# Shaping a nanobody against 7,8-dihydroneopterin aldolase

The surface our nanobody covered on 7,8-dihydroneopterin aldolase, a bacterial enzyme of folate synthesis, was mostly helical, with a few loop residues alongside. Lysine, arginine and glutamate side chains lay among small and nonpolar ones.

The target sequence: MDRIELRGMSFQGRHGARPAEHEHAQEFKVDLDIEADLRPAGESDDLADTVDYTKARAAAREVIEGTSMNLLEGLAAAIAERVLSLPRVEAVSVRVAKRPASMQPIEAAAVRIRRTRA

The starting nanobody: QVQLVESGGGLVQAGGSLRLSCAASGFTFRIFNMGWYRQAPGKQRELVAAISYNGITKYADFVEGRFTISRGNAKNTVYLQMNSLSVEDTAVYYCATPIFLGDANDAGYWGQGTQVTVSS

Every structure and outcome here came from computer prediction, and none from a laboratory measurement. In each round, a script made replacements in the best binder so far, which we will call the incumbent.

## 1. Ile31Glu and Tyr109Arg

We began with two charged replacements. The binder's Ile31, in CDR1, rested against target Ala78 and Arg82, with a backbone hydrogen bond to the latter. Its Tyr109, in CDR3, lay against target Ser85.

In simulations of the complex, the variant was predicted to bind far less favorably than the starting design, which we kept. No reliable pose emerged. Charges may have suited these packing sites poorly, but neither replacement could be blamed alone.

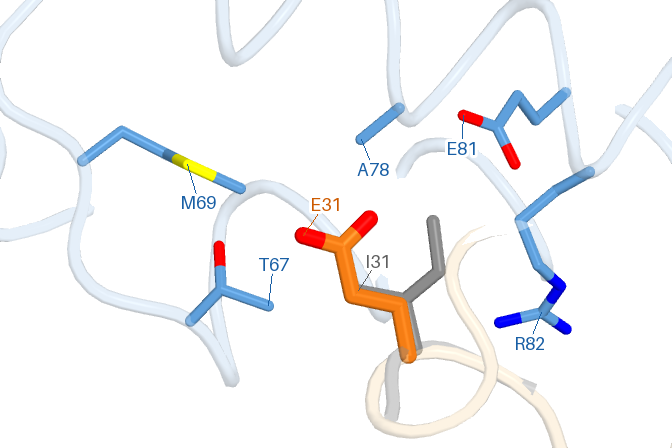
Ile31Glu overlaid on the earlier pose near Ala78, Glu81 and Arg82, with the old side chain gray, the new one orange and target residues blue. These views use one predicted model apiece and draw its polar contacts as dashes; the description keeps to bonds found in a majority of the models.

## 2. Phe32Asn and Tyr109Ser

Next, two binder rings became small polar groups. Phe32, in CDR1, had lain across target Glu81, Arg82 and Ser85, and Tyr109 had shared that serine.

Benchmarked against the incumbent, the variant ranked far lower for predicted binding. It could not be placed with confidence, perhaps because so much packing surface had gone.

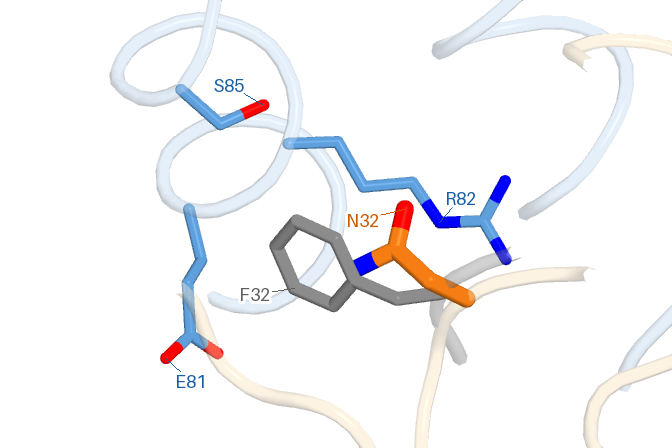
Phe32Asn beside target Glu81, Arg82 and Ser85.

## 3. Tyr53Leu and Gly102Trp

The binder's Tyr53, in CDR2, touched target Glu62 and Gly66, while Gly102, in CDR3, had no lasting contact.

For predicted binding, the pair was beneficial, and we carried both forward. Leu53 still touched Glu62, Trp102 found no steady partner, and binder Ile31 gained contact with target Glu81. Leucine may have fitted more easily, or tryptophan may have shaped its loop; the two were not tested separately.

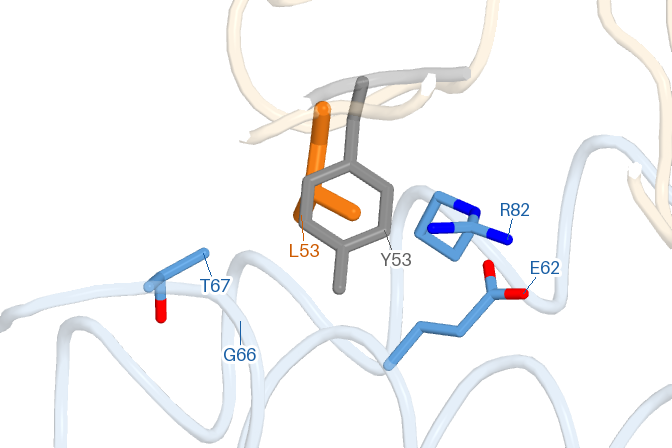
Tyr53Leu among target Glu62, Gly66, Thr67 and Arg82.

## 4. Asn33Arg and Asp106Leu

The binder's Asn33, in CDR1, hydrogen-bonded to target Glu62, and Asp106, in CDR3, formed a salt bridge with target Lys55.

From the simulations, this variant was expected to bind far less favorably than the incumbent. Arg33 made a salt bridge to Glu62 but approached the target's positive Arg82. Leu106 had no steady contact, and binder Phe100 left target Ala58. Repulsion, crowding and the lost bridge could each have contributed.

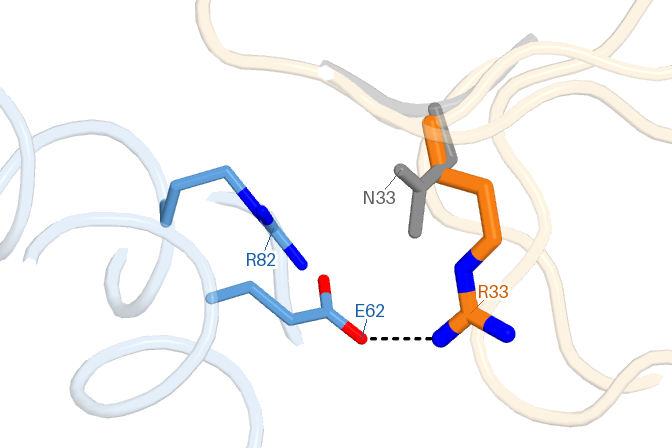
Asn33Arg with target Glu62 and Arg82.

## 5. Asn33Tyr

This time the binder's Asn33, hydrogen-bonded to target Glu62, changed alone.

Against the incumbent, the tyrosine variant ranked far lower for computed binding. Tyr33 kept the hydrogen bond and also leaned on Glu62, while binder Leu53 shifted from that glutamate to target Gly66. The ring seemed to have displaced its neighbor.

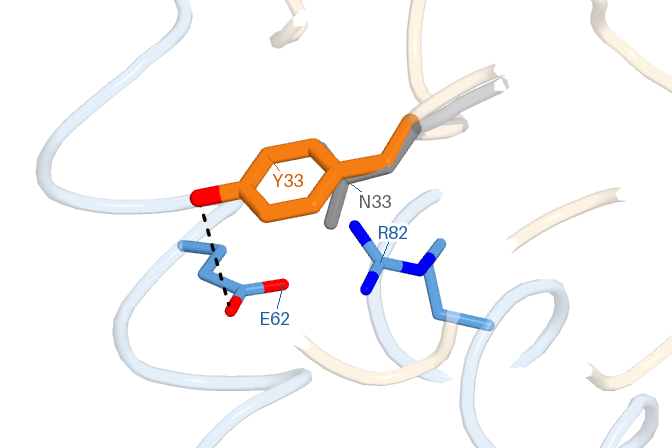
Asn33Tyr with target Glu62 and Arg82.

## 6. Asn54Ser

The binder's Asn54, in CDR2, only grazed target Gly66.

For modelled binding, Asn54Ser was essentially inconsequential, so the incumbent stayed. Serine brushed the same glycine, suggesting that either small polar side chain could serve at so light a contact.

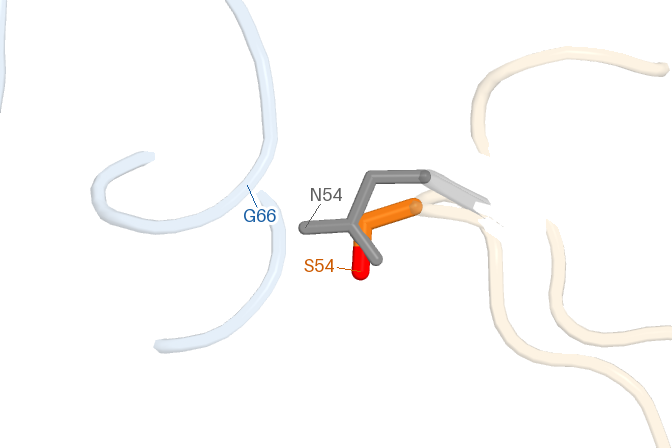
Asn54Ser near target Gly66.

## 7. Arg30Asn and Tyr109Phe

The binder's Arg30, in CDR1, just reached target Met69, and Tyr109 sat against target Ser85.

In simulations, the variant was predicted to bind about as favorably as the incumbent, and it was not adopted. Asn30 had no persistent contact, while Phe109 still met Ser85. The tyrosine's hydroxyl therefore looked dispensable.

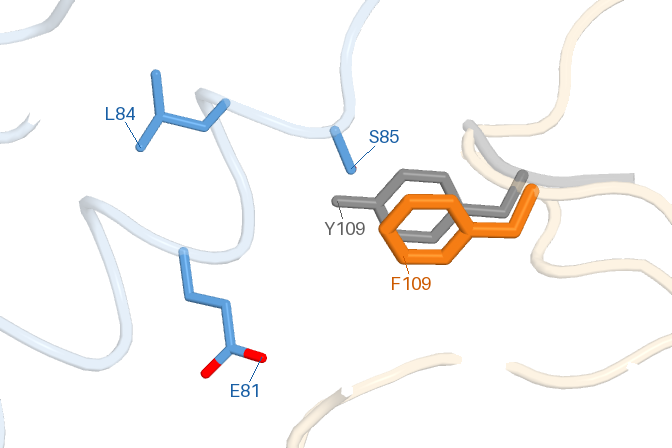
Tyr109Phe beside target Glu81, Leu84 and Ser85.

## 8. Phe100Asp and Leu101Phe

Here two CDR3 neighbors changed. The binder's Phe100 rested on target Lys55 and Ala58, whereas Leu101 had no regular partner.

Compared with the incumbent, this variant ranked higher for predicted binding and took its place. Asp100 kept both contacts, although it sat near the target's similarly charged Glu62. Binder Phe101 and Ile99 gained backbone hydrogen bonds to target Glu62 and Arg82, respectively, while binder Asp106 lost its bridge to Lys55. The loop may have settled into a position that made better use of its backbone.

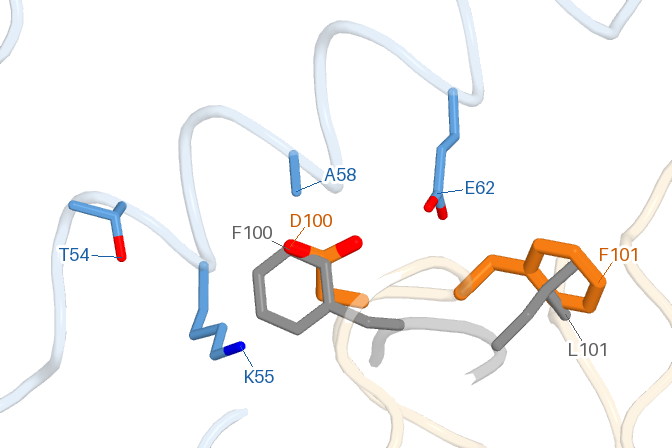
Phe100Asp and Leu101Phe with target Thr54, Lys55, Ala58 and Glu62.

## 9. Asn33Trp

We returned to the binder's Asn33, still hydrogen-bonded to target Glu62.

For computed binding, tryptophan was very harmful. That bond survived and some packing appeared elsewhere, but binder Ile99 lost its backbone bond to target Arg82, and binder Asp100 left target Ala58. Arginine, tyrosine and tryptophan had all reached Glu62, so the likely shared problem was their size.

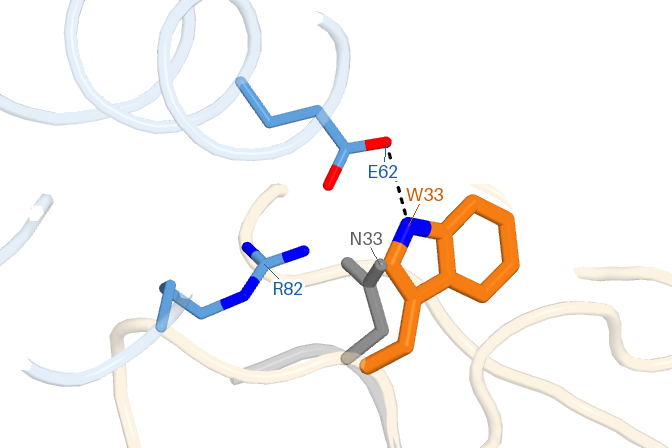
Asn33Trp with target Glu62 and Arg82.

## 10. Leu53Asn

The binder's Leu53, which lay against target Glu62, became a polar residue of similar size.

In simulations, the variant's computed binding was less favorable than the incumbent's. Asn53 traded that packing for a hydrogen bond to the glutamate's backbone. The bond perhaps failed to repay the cost of taking an amide out of water.

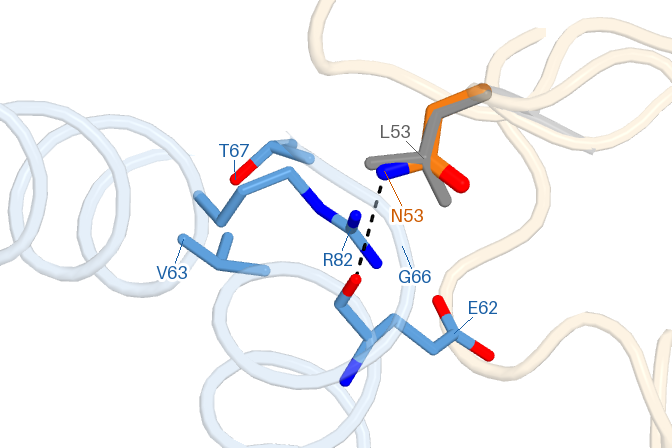
Leu53Asn among target Glu62, Val63, Gly66, Thr67 and Arg82.

## 11. Thr28Arg and Asp100Phe

The binder's Thr28, in CDR1, held target Glu81 through backbone and side-chain hydrogen bonds. Its Asp100 touched target Lys55 and Ala58, close to Glu62.

Benchmarked against the incumbent, the variant ranked lower for modelled binding. Arg28 kept the backbone bond and formed a salt bridge with Glu81, Phe100 covered target Thr54, Lys55 and Ala58, and binder Asp106 regained its bridge to Lys55. However, binder Phe101 lost its backbone bond to Glu62. Surface salt bridges often contribute little, which may be why these gains fell short.

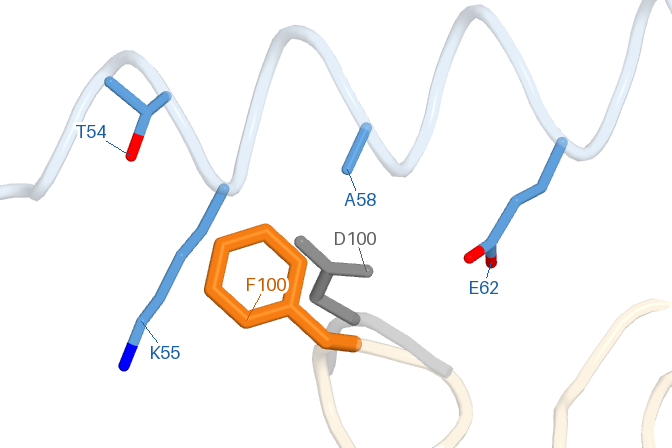
Asp100Phe with target Thr54, Lys55, Ala58 and Glu62.

## 12. Phe32Asp and Asn54Ser

The binder's Phe32 spanned target Glu81, Arg82 and Ser85, and its Asn54 by now rested on target Gly66.

For predicted binding, the pair was severely harmful, leaving no trustworthy pose. Since Asn54Ser had been neutral earlier, suspicion fell on Phe32Asp, which swapped a broad ring for a negative charge beside Glu81.

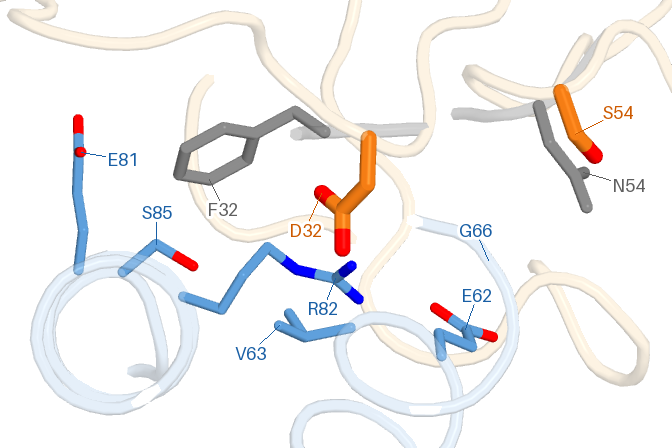
Phe32Asp and Asn54Ser overlaid on the earlier pose, near target Gly66, Glu81, Arg82 and Ser85.

## 13. Ile99Leu

The binder's Ile99, in CDR3, nestled against target Lys55 and Leu86 and bonded through its backbone to target Arg82.

In simulations, the leucine variant was predicted to bind more favorably, and it became the incumbent. Leu99 had the same partners, so its contacts did not explain the gain. Moving the side chain's branch point may have eased the fit.

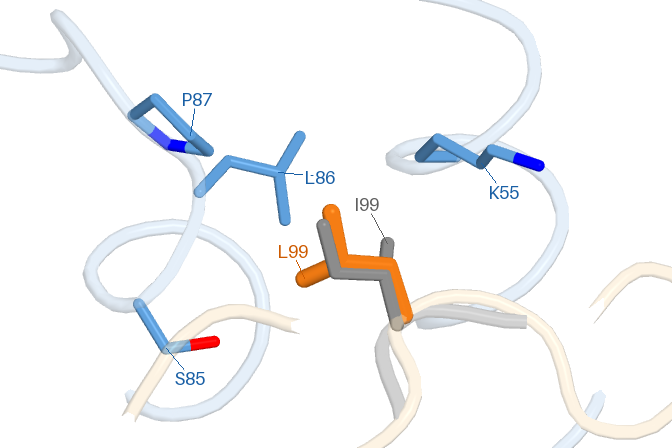
Ile99Leu among target Lys55, Ser85, Leu86 and Pro87.

## 14. Phe32Gly

This replacement removed the binder ring that covered target Glu81, Arg82 and Ser85, and changed nothing else.

Set against the incumbent, the variant ranked far lower for predicted binding. No dependable pose remained. Together with the asparagine and aspartate variants, this suggested that the ring anchored the interface.

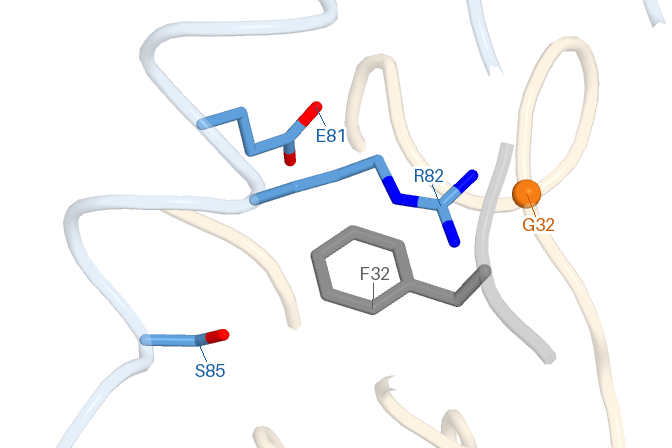
Phe32Gly beside target Glu81, Arg82 and Ser85.

## 15. Arg30Tyr

The binder's Arg30 made only glancing contact with target Met69.

For computed binding, Arg30Tyr made little difference, and we kept arginine. Tyr30 settled against the methionine, and binder Ile31 gained packing with target Arg82. Like the earlier asparagine variant, this suggested a peripheral position where contact counted for little.

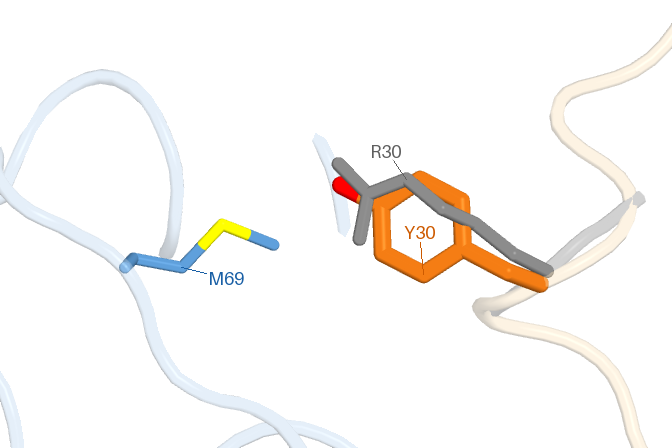
Arg30Tyr near target Met69.

## 16. Asp100Phe and Phe101Leu

These replacements restored two starting residues. The binder's Asp100 touched target Lys55 and Ala58, lay near Glu62, and by now also formed a salt bridge with target Arg61. Its Phe101 made a backbone bond to Glu62.

From the simulations, the variant was expected to bind less favorably than the incumbent. Phe100 touched only Lys55, Leu101 scarcely reached Glu62, and binder Leu99 lost its backbone bond to target Arg82. The lost polar contacts probably outweighed some new packing elsewhere.

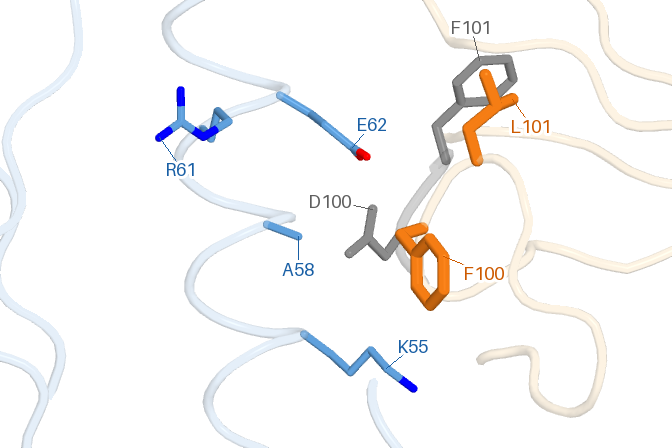
Asp100Phe and Phe101Leu with target Lys55, Ala58, Arg61 and Glu62.

## 17. Thr28Val and Tyr109Arg

The binder's Thr28 hydrogen-bonded to target Glu81 through both hydroxyl and backbone, while Tyr109 leaned on target Ser85.

Relative to the incumbent, the variant ranked far lower for modelled binding. Val28 kept the backbone bond and touched Glu81, but had no hydroxyl to offer. Arg109 still met Ser85, and binder Leu99 lost its backbone bond to target Arg82. The missing hydroxyl, the new charge or both could have been responsible.

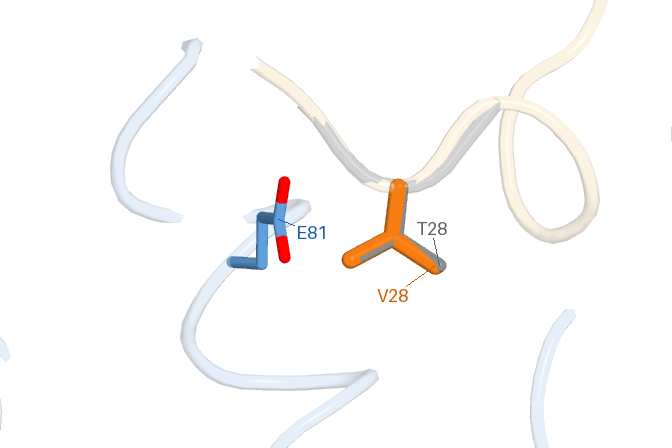
Thr28Val beside target Glu81.

## 18. Asp100Phe

Now the binder's Asp100 changed alone. It had touched target Lys55 and Ala58 and paired with Arg61, despite the nearby Glu62.

For predicted binding, the replacement was harmful. Phe100 preserved the packing and removed the like-charge encounter, but gave up the salt bridge. This isolated a preference for aspartate, plausibly because its positive neighbors outweighed the negative one.

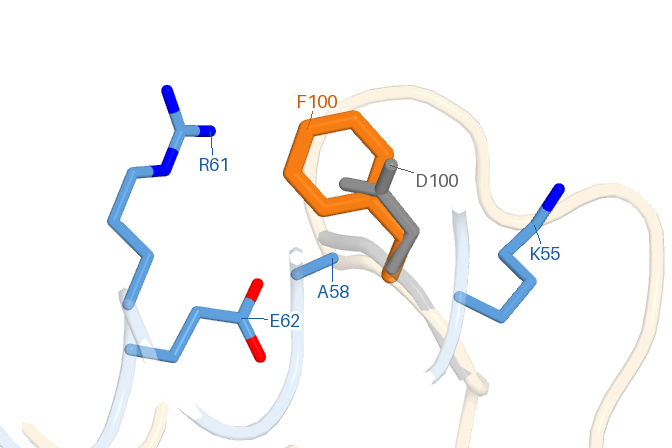
Asp100Phe with target Lys55, Ala58, Arg61 and Glu62.

## 19. Ile56Asp and Phe101Leu

The binder's Ile56, in CDR2, had no stable contact with the target, while Phe101 bonded through its backbone to target Glu62.

In simulations, this variant was predicted to bind less favorably than the incumbent. Leu101 merely skimmed Glu62, and binder Leu99 lost its backbone bond to target Arg82, although binder Asp100 gained a bridge to target Lys55. Phenylalanine may have helped position the loop, but an effect of Ile56Asp could not be excluded.

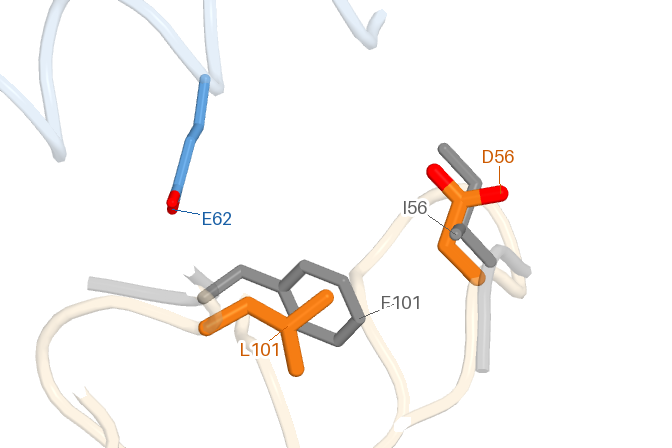
Phe101Leu and Ile56Asp with target Glu62.

## What the predictions favored

The best design came from round 13 and carried Tyr53Leu, Ile99Leu, Phe100Asp, Leu101Phe and Gly102Trp. It ranked far above the start for predicted binding, with a confidently modelled interface.

Its sequence: QVQLVESGGGLVQAGGSLRLSCAASGFTFRIFNMGWYRQAPGKQRELVAAISLNGITKYADFVEGRFTISRGNAKNTVYLQMNSLSVEDTAVYYCATPLDFWDANDAGYWGQGTQVTVSS

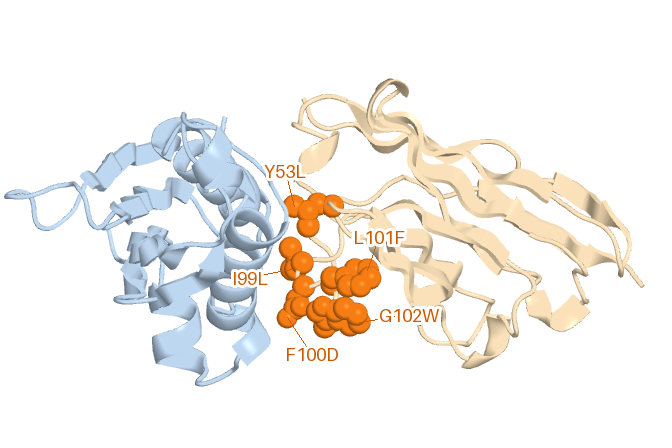
The whole final complex, with the target pale blue, the binder pale orange and side chains that differ from the start as orange spheres.

So what did this target want from a binder? In CDR1, the predictions favored a phenylalanine at 32 to cover target Glu81, Arg82 and Ser85, and a compact asparagine at 33 to bond with target Glu62. Binder Thr28 and Ile31 supplied hydrogen bonds and packing nearby, although neither was tested alone. In CDR2, leucine at 53 did better against Glu62 than polar asparagine.

In CDR3, they favored leucine at 99 against target Lys55 and Leu86, aspartate at 100 near target Lys55 and Arg61, and probably phenylalanine at 101. That combination came with backbone bonds to target Arg82 and Glu62, and binder Asp103 bridged to Lys55 in the final model. Either tyrosine or phenylalanine seemed to suit binder position 109. Positions 30 and 54 tolerated the changes tried, and the contribution of Trp102 remained unknown.

The predictions argued most strongly against removing the ring at binder position 32 or adding bulk at 33. Variants with new charges at 31 or 109 also fared very poorly, though always with a second replacement present. Added contacts alone were an unreliable guide: the favored design kept its CDR1 side chains and held the CDR3 backbone against the target.